Shaping a minibinder against a glutaredoxin domain-containing protein

The surface this binder covers, on a glutaredoxin domain-containing protein from Streptosporangiaceae, takes in a long, greasy N-terminal helix and a neighboring helix rich in arginine. The binder is a 90-residue pair of helices. All structures and outcomes here are computed predictions, plausible but untested by experiment.

Target sequence: MSAISSVLSTTAISFLAAYTLWLVLTNLPRRGYASSFKDADHGGVVLYWRPGCRFCMRLRLRLRFTRLSYHEINIWKDQEAARFVRSVADGNETVPTVTVAGRAMVNPSLQQLIDAVKVSAPQLLPAEDGRKKPSQP

Starting binder: SLLEELIRFLERMIRNLEEDLAFYEEEFRYYMELYRAARRRREERGDEEAEEEERETRRHIRMFRLMIAILRFMIRQLRRMIRQLRALMQ

This is the structural model for those sequences.
């Protein structure tokens, strides 16, 4: 076995170790309220996700750091949520799917989600530049 | 060839990781500002709520640093793999 083949193997192993660690970190529970479809606040932000969904885990991690209050629903554990996702994603269980004030977006970017919150539920955003006031019931 | 297809796949992975890295670097700067603000409030108020906010923000910053370091390491290793694969094609 050549020296190049040994170095390639070591490099690949180190990458796989780092990738595994990254996957573990992106699958850790975050600050979204774990909810059922019945209990979620559909007037705010609701994220529909499933385990093993790469795009779901990326969006969940990015949302962790936005200070945005939101509900998240694991569609594998909630049949009503799975039916809802199918109704807005052409019969598929396409995730991530997000609703903002009842309006559904399939596979949105973080920026698309934040833009929708600015329009439909601005009270959920932190007051970064002093233009927004604390929300009141 | 198989090696050429593998190199193209690794190049796609690098592009995806670089997009994630840029995003986390931007968010890291935002969370550093949150931490600085939380520290100022702790100094002004000194209450338990302000101390908890600072601890939480510091924990988030440590997590971001770890994730950025992991992404950078992964990109470096993929670039090394591409170089090694191209050397095999010589």
């Amino acid at each position: 076995m050549s020296a190049i083949s040994s170095v390639l193997s070591t490099t690949a192993i180190s990458f796989l170790a780092a990738y595994t660690l990254w996957l573990v970190l992106t699958n850790l529970p975050r600050r979204g309220y774990a909810s059922s479809f019945k209990d979620a606040d559909h007037g705010g932000v609701v994220l529909y996700w499933r385990p093993g969904c790469r795009f779901c885990m990326r969006l969940r991690l990015r949302l962790r750091f936005t200070r945005l209050s939101y509900h998240e629903i694991n569609i594998w554990k909630d049949q009503e949520a799975a039916r809802f996702v199918r109704s807005v994603a052409d019969g598929n269980e396409t995730v991530p799917t997000v609703t903002v004030a009842g309006r559904a977006m399939v596979n949105p970017s973080l920026q698309q989600l934040i833009d929708a919150v600015k329009v439909s539920a601005p009270q959920l955003l932190p007051a970064e530049d002093g233009r927004k006031k604390p929300s009141q019931p | 060839s198989l090696l050429e297809e593998l190199i193209r796949f690794l190049e796609r992975m690098i592009r995806n990781l670089e997009e994630d890295l840029a995003f986390y670097e931007e968010e890291f700067r935002y969370y550093m500002e949150l931490y600085r603000a939380a520290r100022r409030r702790r100094e002004e108020r000194g209450d338990e709520e302000a101390e908890e906010e600072e601890r939480e923000t510091r924990r988030h910053i440590r997590m971001f640093r770890l994730m950025i370091a992991i992404l950078r390491f992964m990109i470096r290793q993929l670039r090394r793999m591409i170089r090694q694969l191209r050397a095999l094609m010589q």

Swaps are always in the binder, and the residues they touch belong to the target. Each variant is built on, and compared with, the best design so far.

The first variant pairs Y30K, at a position with no steady contact, with L66F, where leucine rests on target L25. It ranks higher, and both swaps stay. F66 reaches L21 as well, which probably outweighs placing K30 near the like charge of target R62.

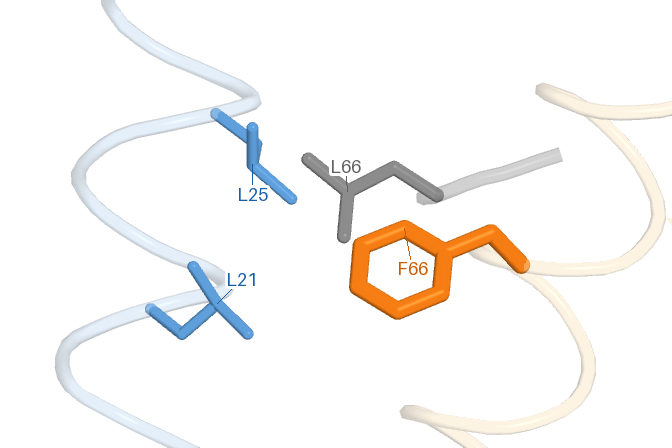
L66F beside target L21 and L25, with the old side chain gray, the new one orange and target residues blue. In every panel, a dashed line is a polar contact in that particular model; some don't hold up in repeat predictions, and the text doesn't count them.

E27R replaces a salt bridge partner of target R62, and F73S removes a ring lying on S14 and A18. The variant ranks far lower. No reliable pose emerges, plausibly because of charge repulsion and lost packing.

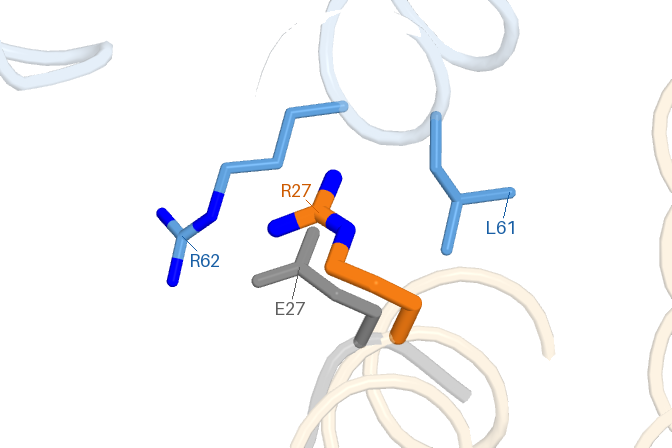
E27R near target L61 and R62, overlaid on the earlier pose.

Next come E19V, E27F, F66H and L85I. The old residues respectively graze R54 and R58, pair with R62, cover L21 and L25, and graze L8. The result is far inferior by the score. I85 settles on L8, but F27 cannot pair with R62 and H66 loses steady contact, which are the likely costs.

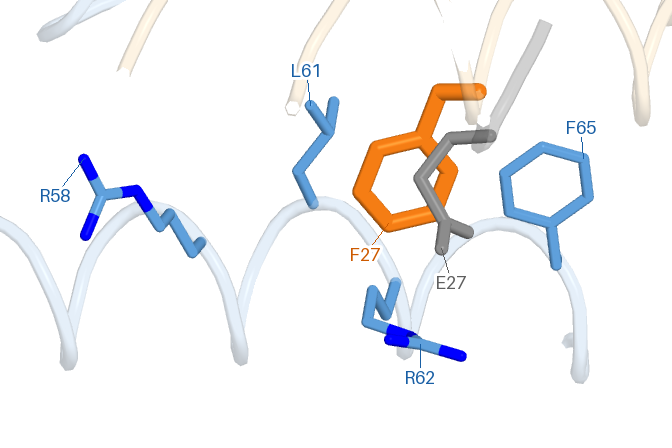
E27F among target R58, L61, R62 and F65.

F23E changes a ring lying against R58, L61 and R62, and F66W enlarges the one on L21 and L25. This ranks lower. E23 bridges to both arginines, but W66 finds no steady partner and binder H60 leaves target F65, so the new charge pairs apparently fail to repay the lost packing.

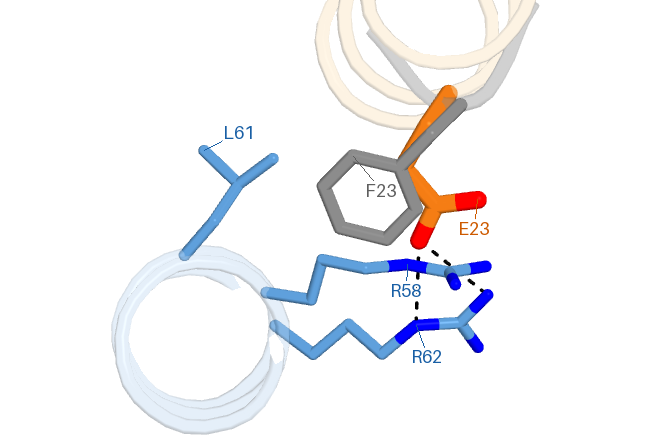
F23E beside target R58, L61 and R62.

F73K and M74N alter neighbors that together cover target S14, F15, A18, Y19 and W22. The pair ranks far lower and cannot be placed with confidence. Polar side chains presumably suit this oily stretch poorly.

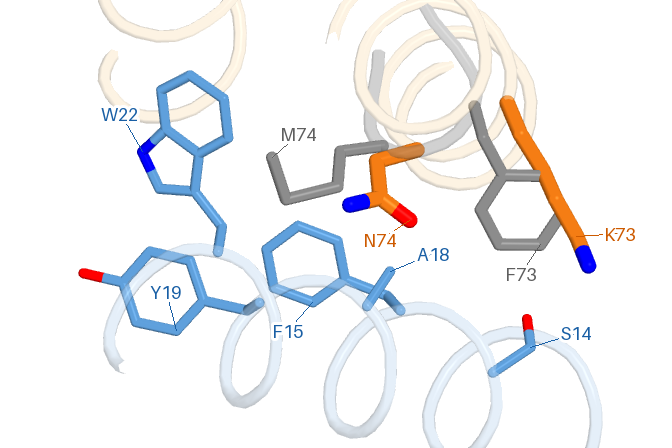
M74N and F73K near target F15, A18 and W22, overlaid on the earlier pose.

E19D shortens an acid that skims R54 and R58, while R80N replaces a residue that skims T11. The ranking is essentially unchanged, and neither is kept. D19 gains a backbone hydrogen bond with R58, to no evident benefit.

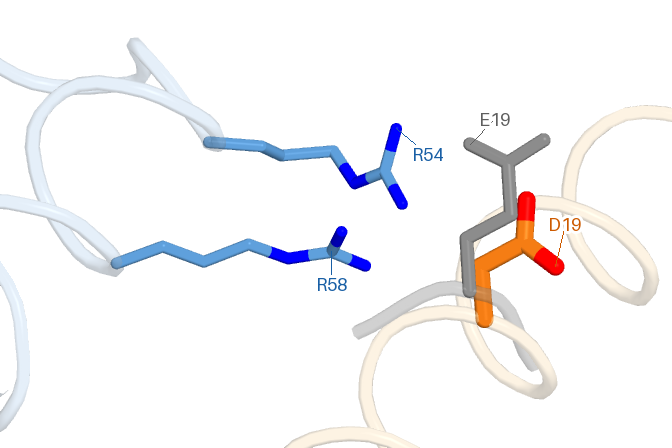
E19D beside target R54 and R58.

L71V trims a contact with W22, and F73W enlarges the ring on S14 and A18. By the score, this is far inferior. W73 adds F15, but binder F66 loses L25, I70 loses L21 and Q77 loses its hydrogen bond to S14, suggesting that the changed sizes disturb how the helix sits.

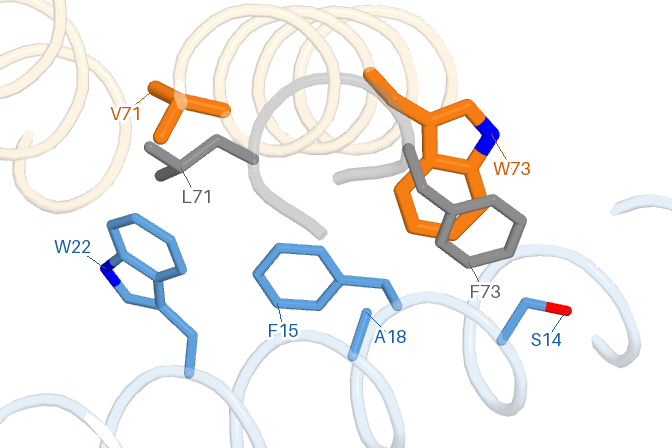
F73W and L71V against target S14, F15, A18 and W22.

K30I removes the positive charge near R62, and F66L returns the residue on L21 and L25 to leucine. The variant ranks lower. I30 only brushes R62, L66 holds L25 alone, and binder D20 loses its bridge to R58. This again points to phenylalanine at 66, though no variant isolates it.

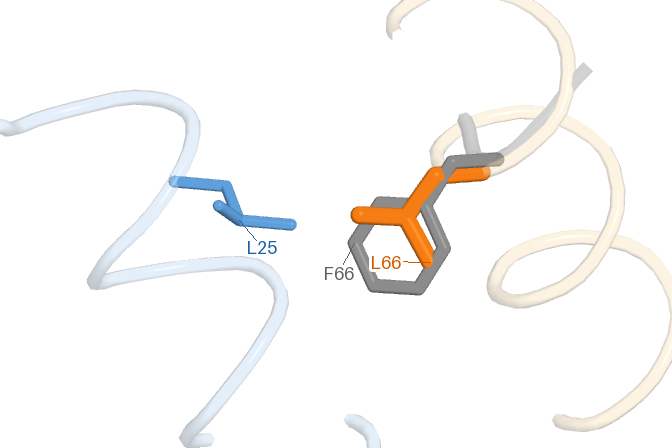
F66L beside target L25, with the old binder overlaid on the new pose.

N16E changes a residue with a backbone hydrogen bond to R54. With it come H60L on target F65, F64A on L61 and F65, and M67Y on W22 and L25. The combination is superior by the score and is carried forward whole. E16 forms a salt bridge with R54, L60 touches F65 and R67, and A64 keeps F65. Binder Y67 spans W22, L61 and F65 and hydrogen bonds to target R64. The small alanine may make room for the tyrosine, but the credit cannot be divided.

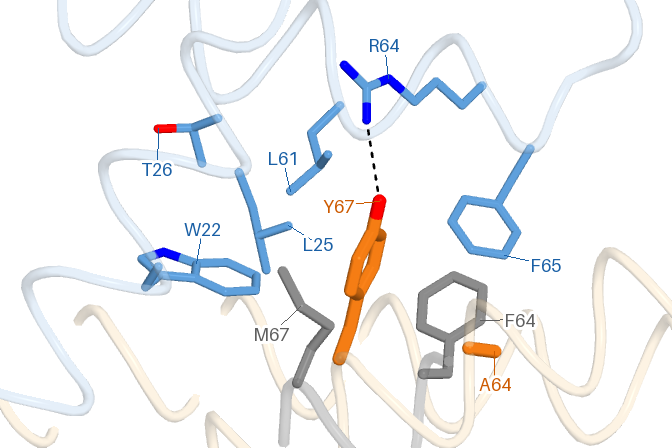
M67Y and F64A among target W22, L61, R64 and F65.

L78F enlarges a contact with F15, while Q84R replaces a glutamine that lies on V7 and L8 and hydrogen bonds to T11. This ranks lower. F78 adds A18, but R84 merely grazes V7 and T10, so losing the glutamine's fit may be the cost.

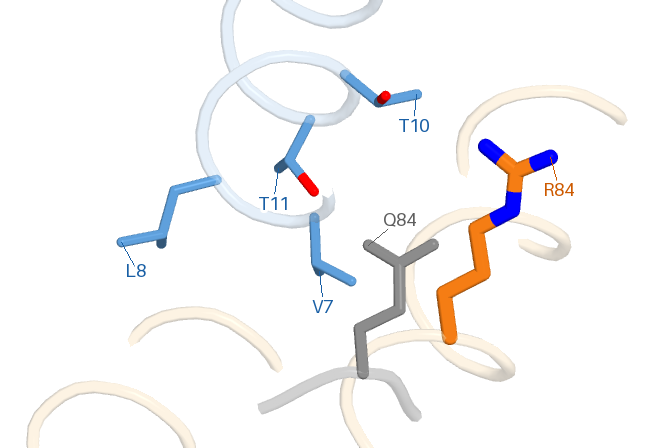
Q84R near target V7, L8, T10 and T11.

L34T and E49Q alter residues facing the target's tail, one resting on G130 and the other paired with R131. The variant is inferior by the score. Neither new residue holds a contact, and the bridges from binder D20 to R62 and E53 to R67 also go, which may contribute.

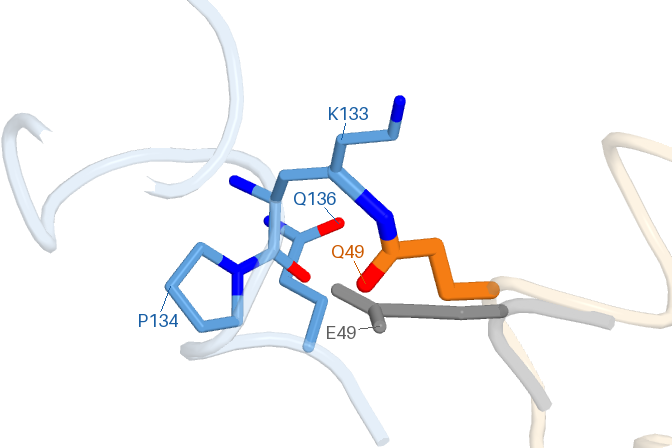
E49Q with target K133, P134 and Q136, the old binder overlaid on the new pose.

E16D shortens the acid paired with R54, and I70K puts a charge where isoleucine meets L21 and W22. The result ranks far lower, with no dependable pose. Lysine in that hydrophobic patch is the likelier cause.

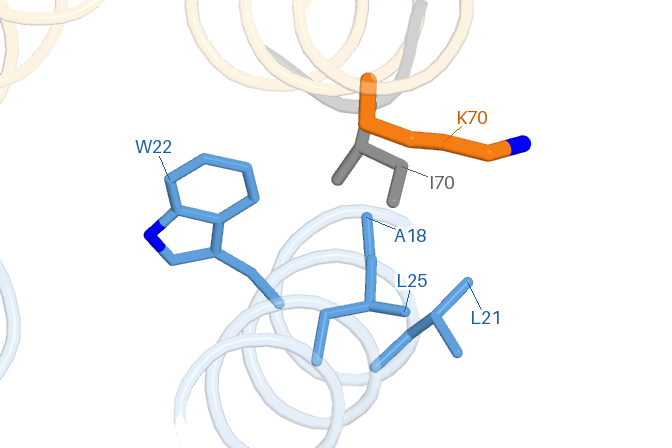
I70K among target A18, L21, W22 and L25.

Another variant combines D20P, Y31M, L34F and A87D. Binder D20 bridges R58 and R62, Y31 lies on F65 and R67 and hydrogen bonds to the F65 backbone, L34 touches G130, and A87 has no steady partner. It is far inferior by the score. F34 reaches R67, but P20 loses the bridges and M31 the hydrogen bond. Proline may also distort the helix.

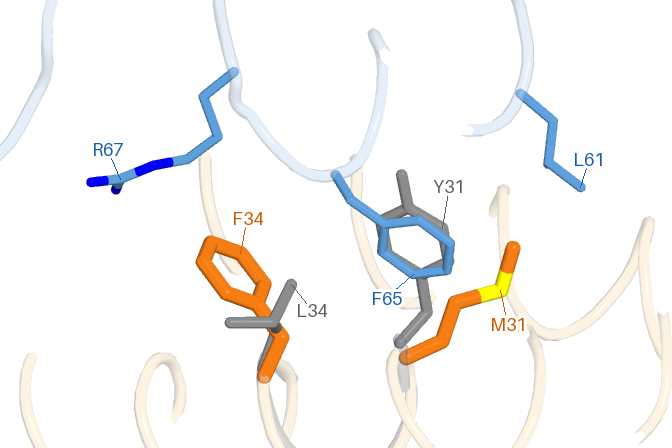
Y31M and L34F near target L61, F65 and R67, the old binder overlaid on the new pose.

E27D shortens an acid now resting on F65, and Y67F removes the hydroxyl from the ring bonded to target R64. These modest swaps rank far lower. F67 still touches W22 and L61 but lacks the hydrogen bond. D27 pairs with R62, while binder D20 trades R62 for R54 and E19 loses R58. Either the missing hydroxyl or the rearranged charges could be responsible.

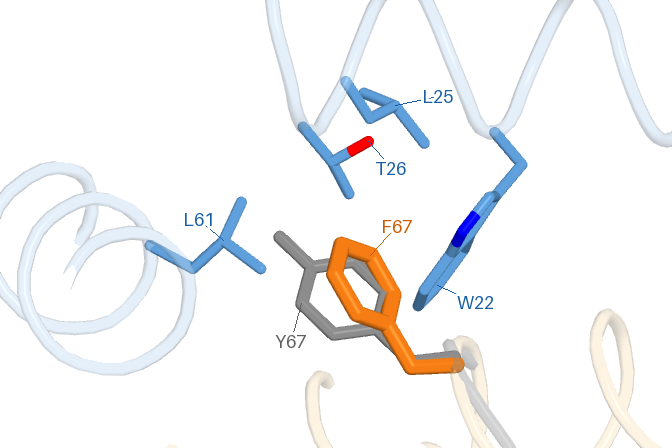
Y67F near target W22, L25 and L61, the old binder overlaid on the new pose.

L34S and R41Y change residues that touch G130 and skim D129 and R131. They come with I70W, on L21 and W22, and Q84F, on V7, L8 and T11. The variant ranks far lower and has no trustworthy pose. The bulky rings may crowd the target's N-terminal helix.

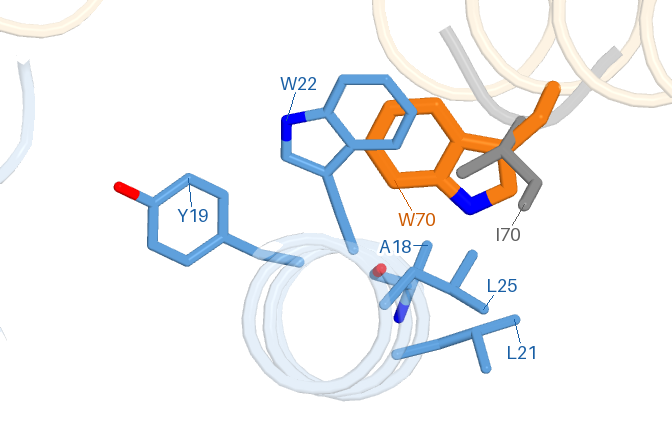
I70W near target A18, L21 and W22, overlaid on the earlier pose.

D20W replaces the acid bridging R58 and R62, and Y31D the tyrosine bonded to the F65 backbone. This is far inferior by the score. The binder shifts, with W20 on W22, D31 out of contact, and binder E16 and E19 losing their salt bridges. The old residues probably help fix the helix's position.

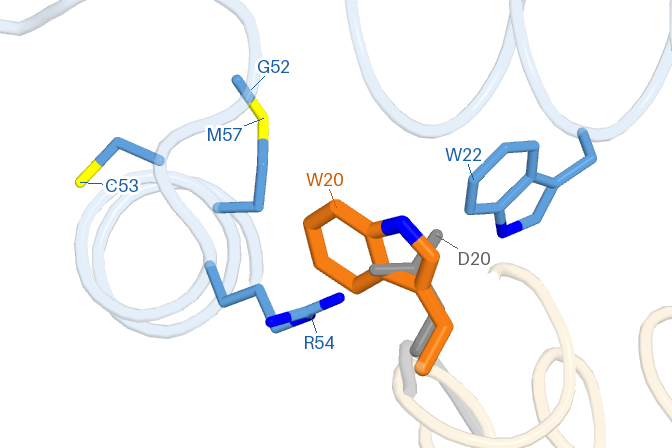
D20W near target W22, R54 and M57, the old binder overlaid on the new pose.

L17F enlarges a residue with no steady contact, and Y24L shrinks one on F65. The variant ranks higher and becomes the best design so far. F17 reaches target F15 and Y19, while L24 keeps F65 and binder F23 joins it there. The added hydrophobic packing seems to outweigh lost contacts with G130 and R131 in the tail.

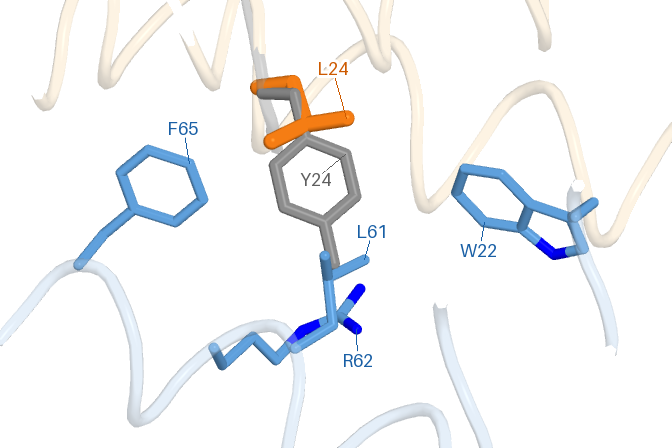
Y24L among target W22, L61, R62 and F65.

D20I and E56F remove acids paired with R58 and R62, and with R67, respectively. Alongside them, Y67L replaces the ring bonded to R64 and L78F enlarges a contact with F15. The design ranks far lower and cannot be reliably placed, plausibly because so much polar pairing with the arginines is gone.

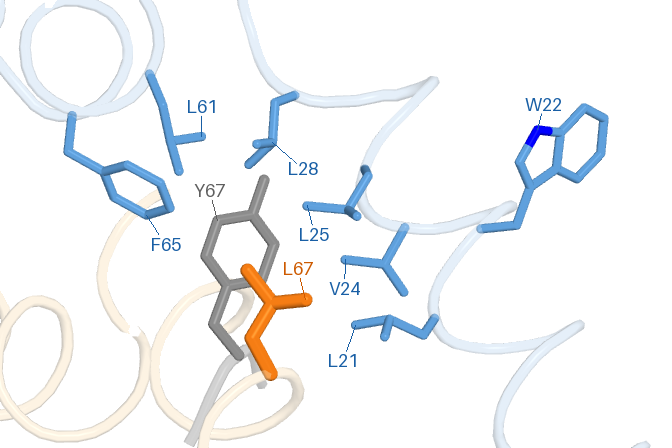
Y67L among target W22, L25, L61 and F65.

F23T replaces the ring on R62 and F65, and R80T a residue grazing V7 and T11. This is inferior by the score. T80 settles on T11, but T23 keeps only R62 and binder D20 leaves L61, suggesting that the ring fills this spot better.

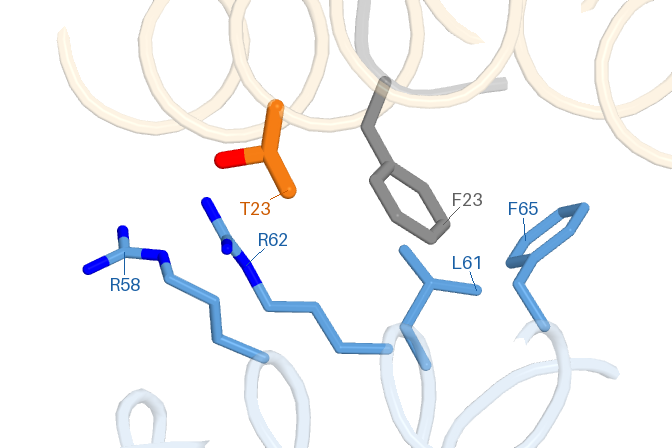
F23T beside target R58, L61, R62 and F65.

The best design overall carries N16E, L17F, Y24L, Y30K, H60L, F64A, L66F and M67Y. It ranks far higher than the start, and its interface is predicted with confidence.

Final binder: SLLEELIRFLERMIREFEEDLAFLEEEFRKYMELYRAARRRREERGDEEAEEEERETRRLIRMARFYIAILRFMIRQLRRMIRQLRALMQ

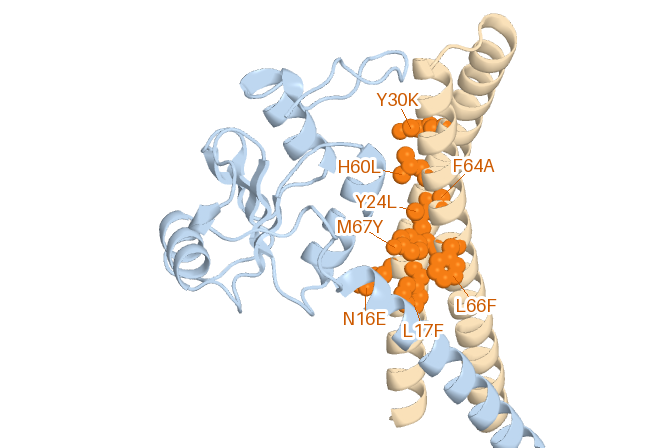
The final complex, with the target pale blue, the binder pale orange and side chains that differ from the start as orange spheres.

Against the target's N-terminal helix, the predictions favor a well-fitted hydrophobic face: binder F17, F66, I70, L71, F73, M74 and L78, with Q77 and Q84 hydrogen bonding to target S14 and T11. Against the arginine-rich region, they favor acids at binder 16, 19, 20 and 56, with F23, L24, E27, L60 and A64 gathered around target F65. Tyrosines at binder 31 and 67 supply both packing and hydrogen bonds, while contacts with the tail look more negotiable.

Because the swaps come in groups, these preferences are inferences. With that caution, the predictions disfavor charged, polar or oversized residues at binder 70 and 73, small or charged ones at 23, and the loss of D20 or of either hydrogen-bonding tyrosine.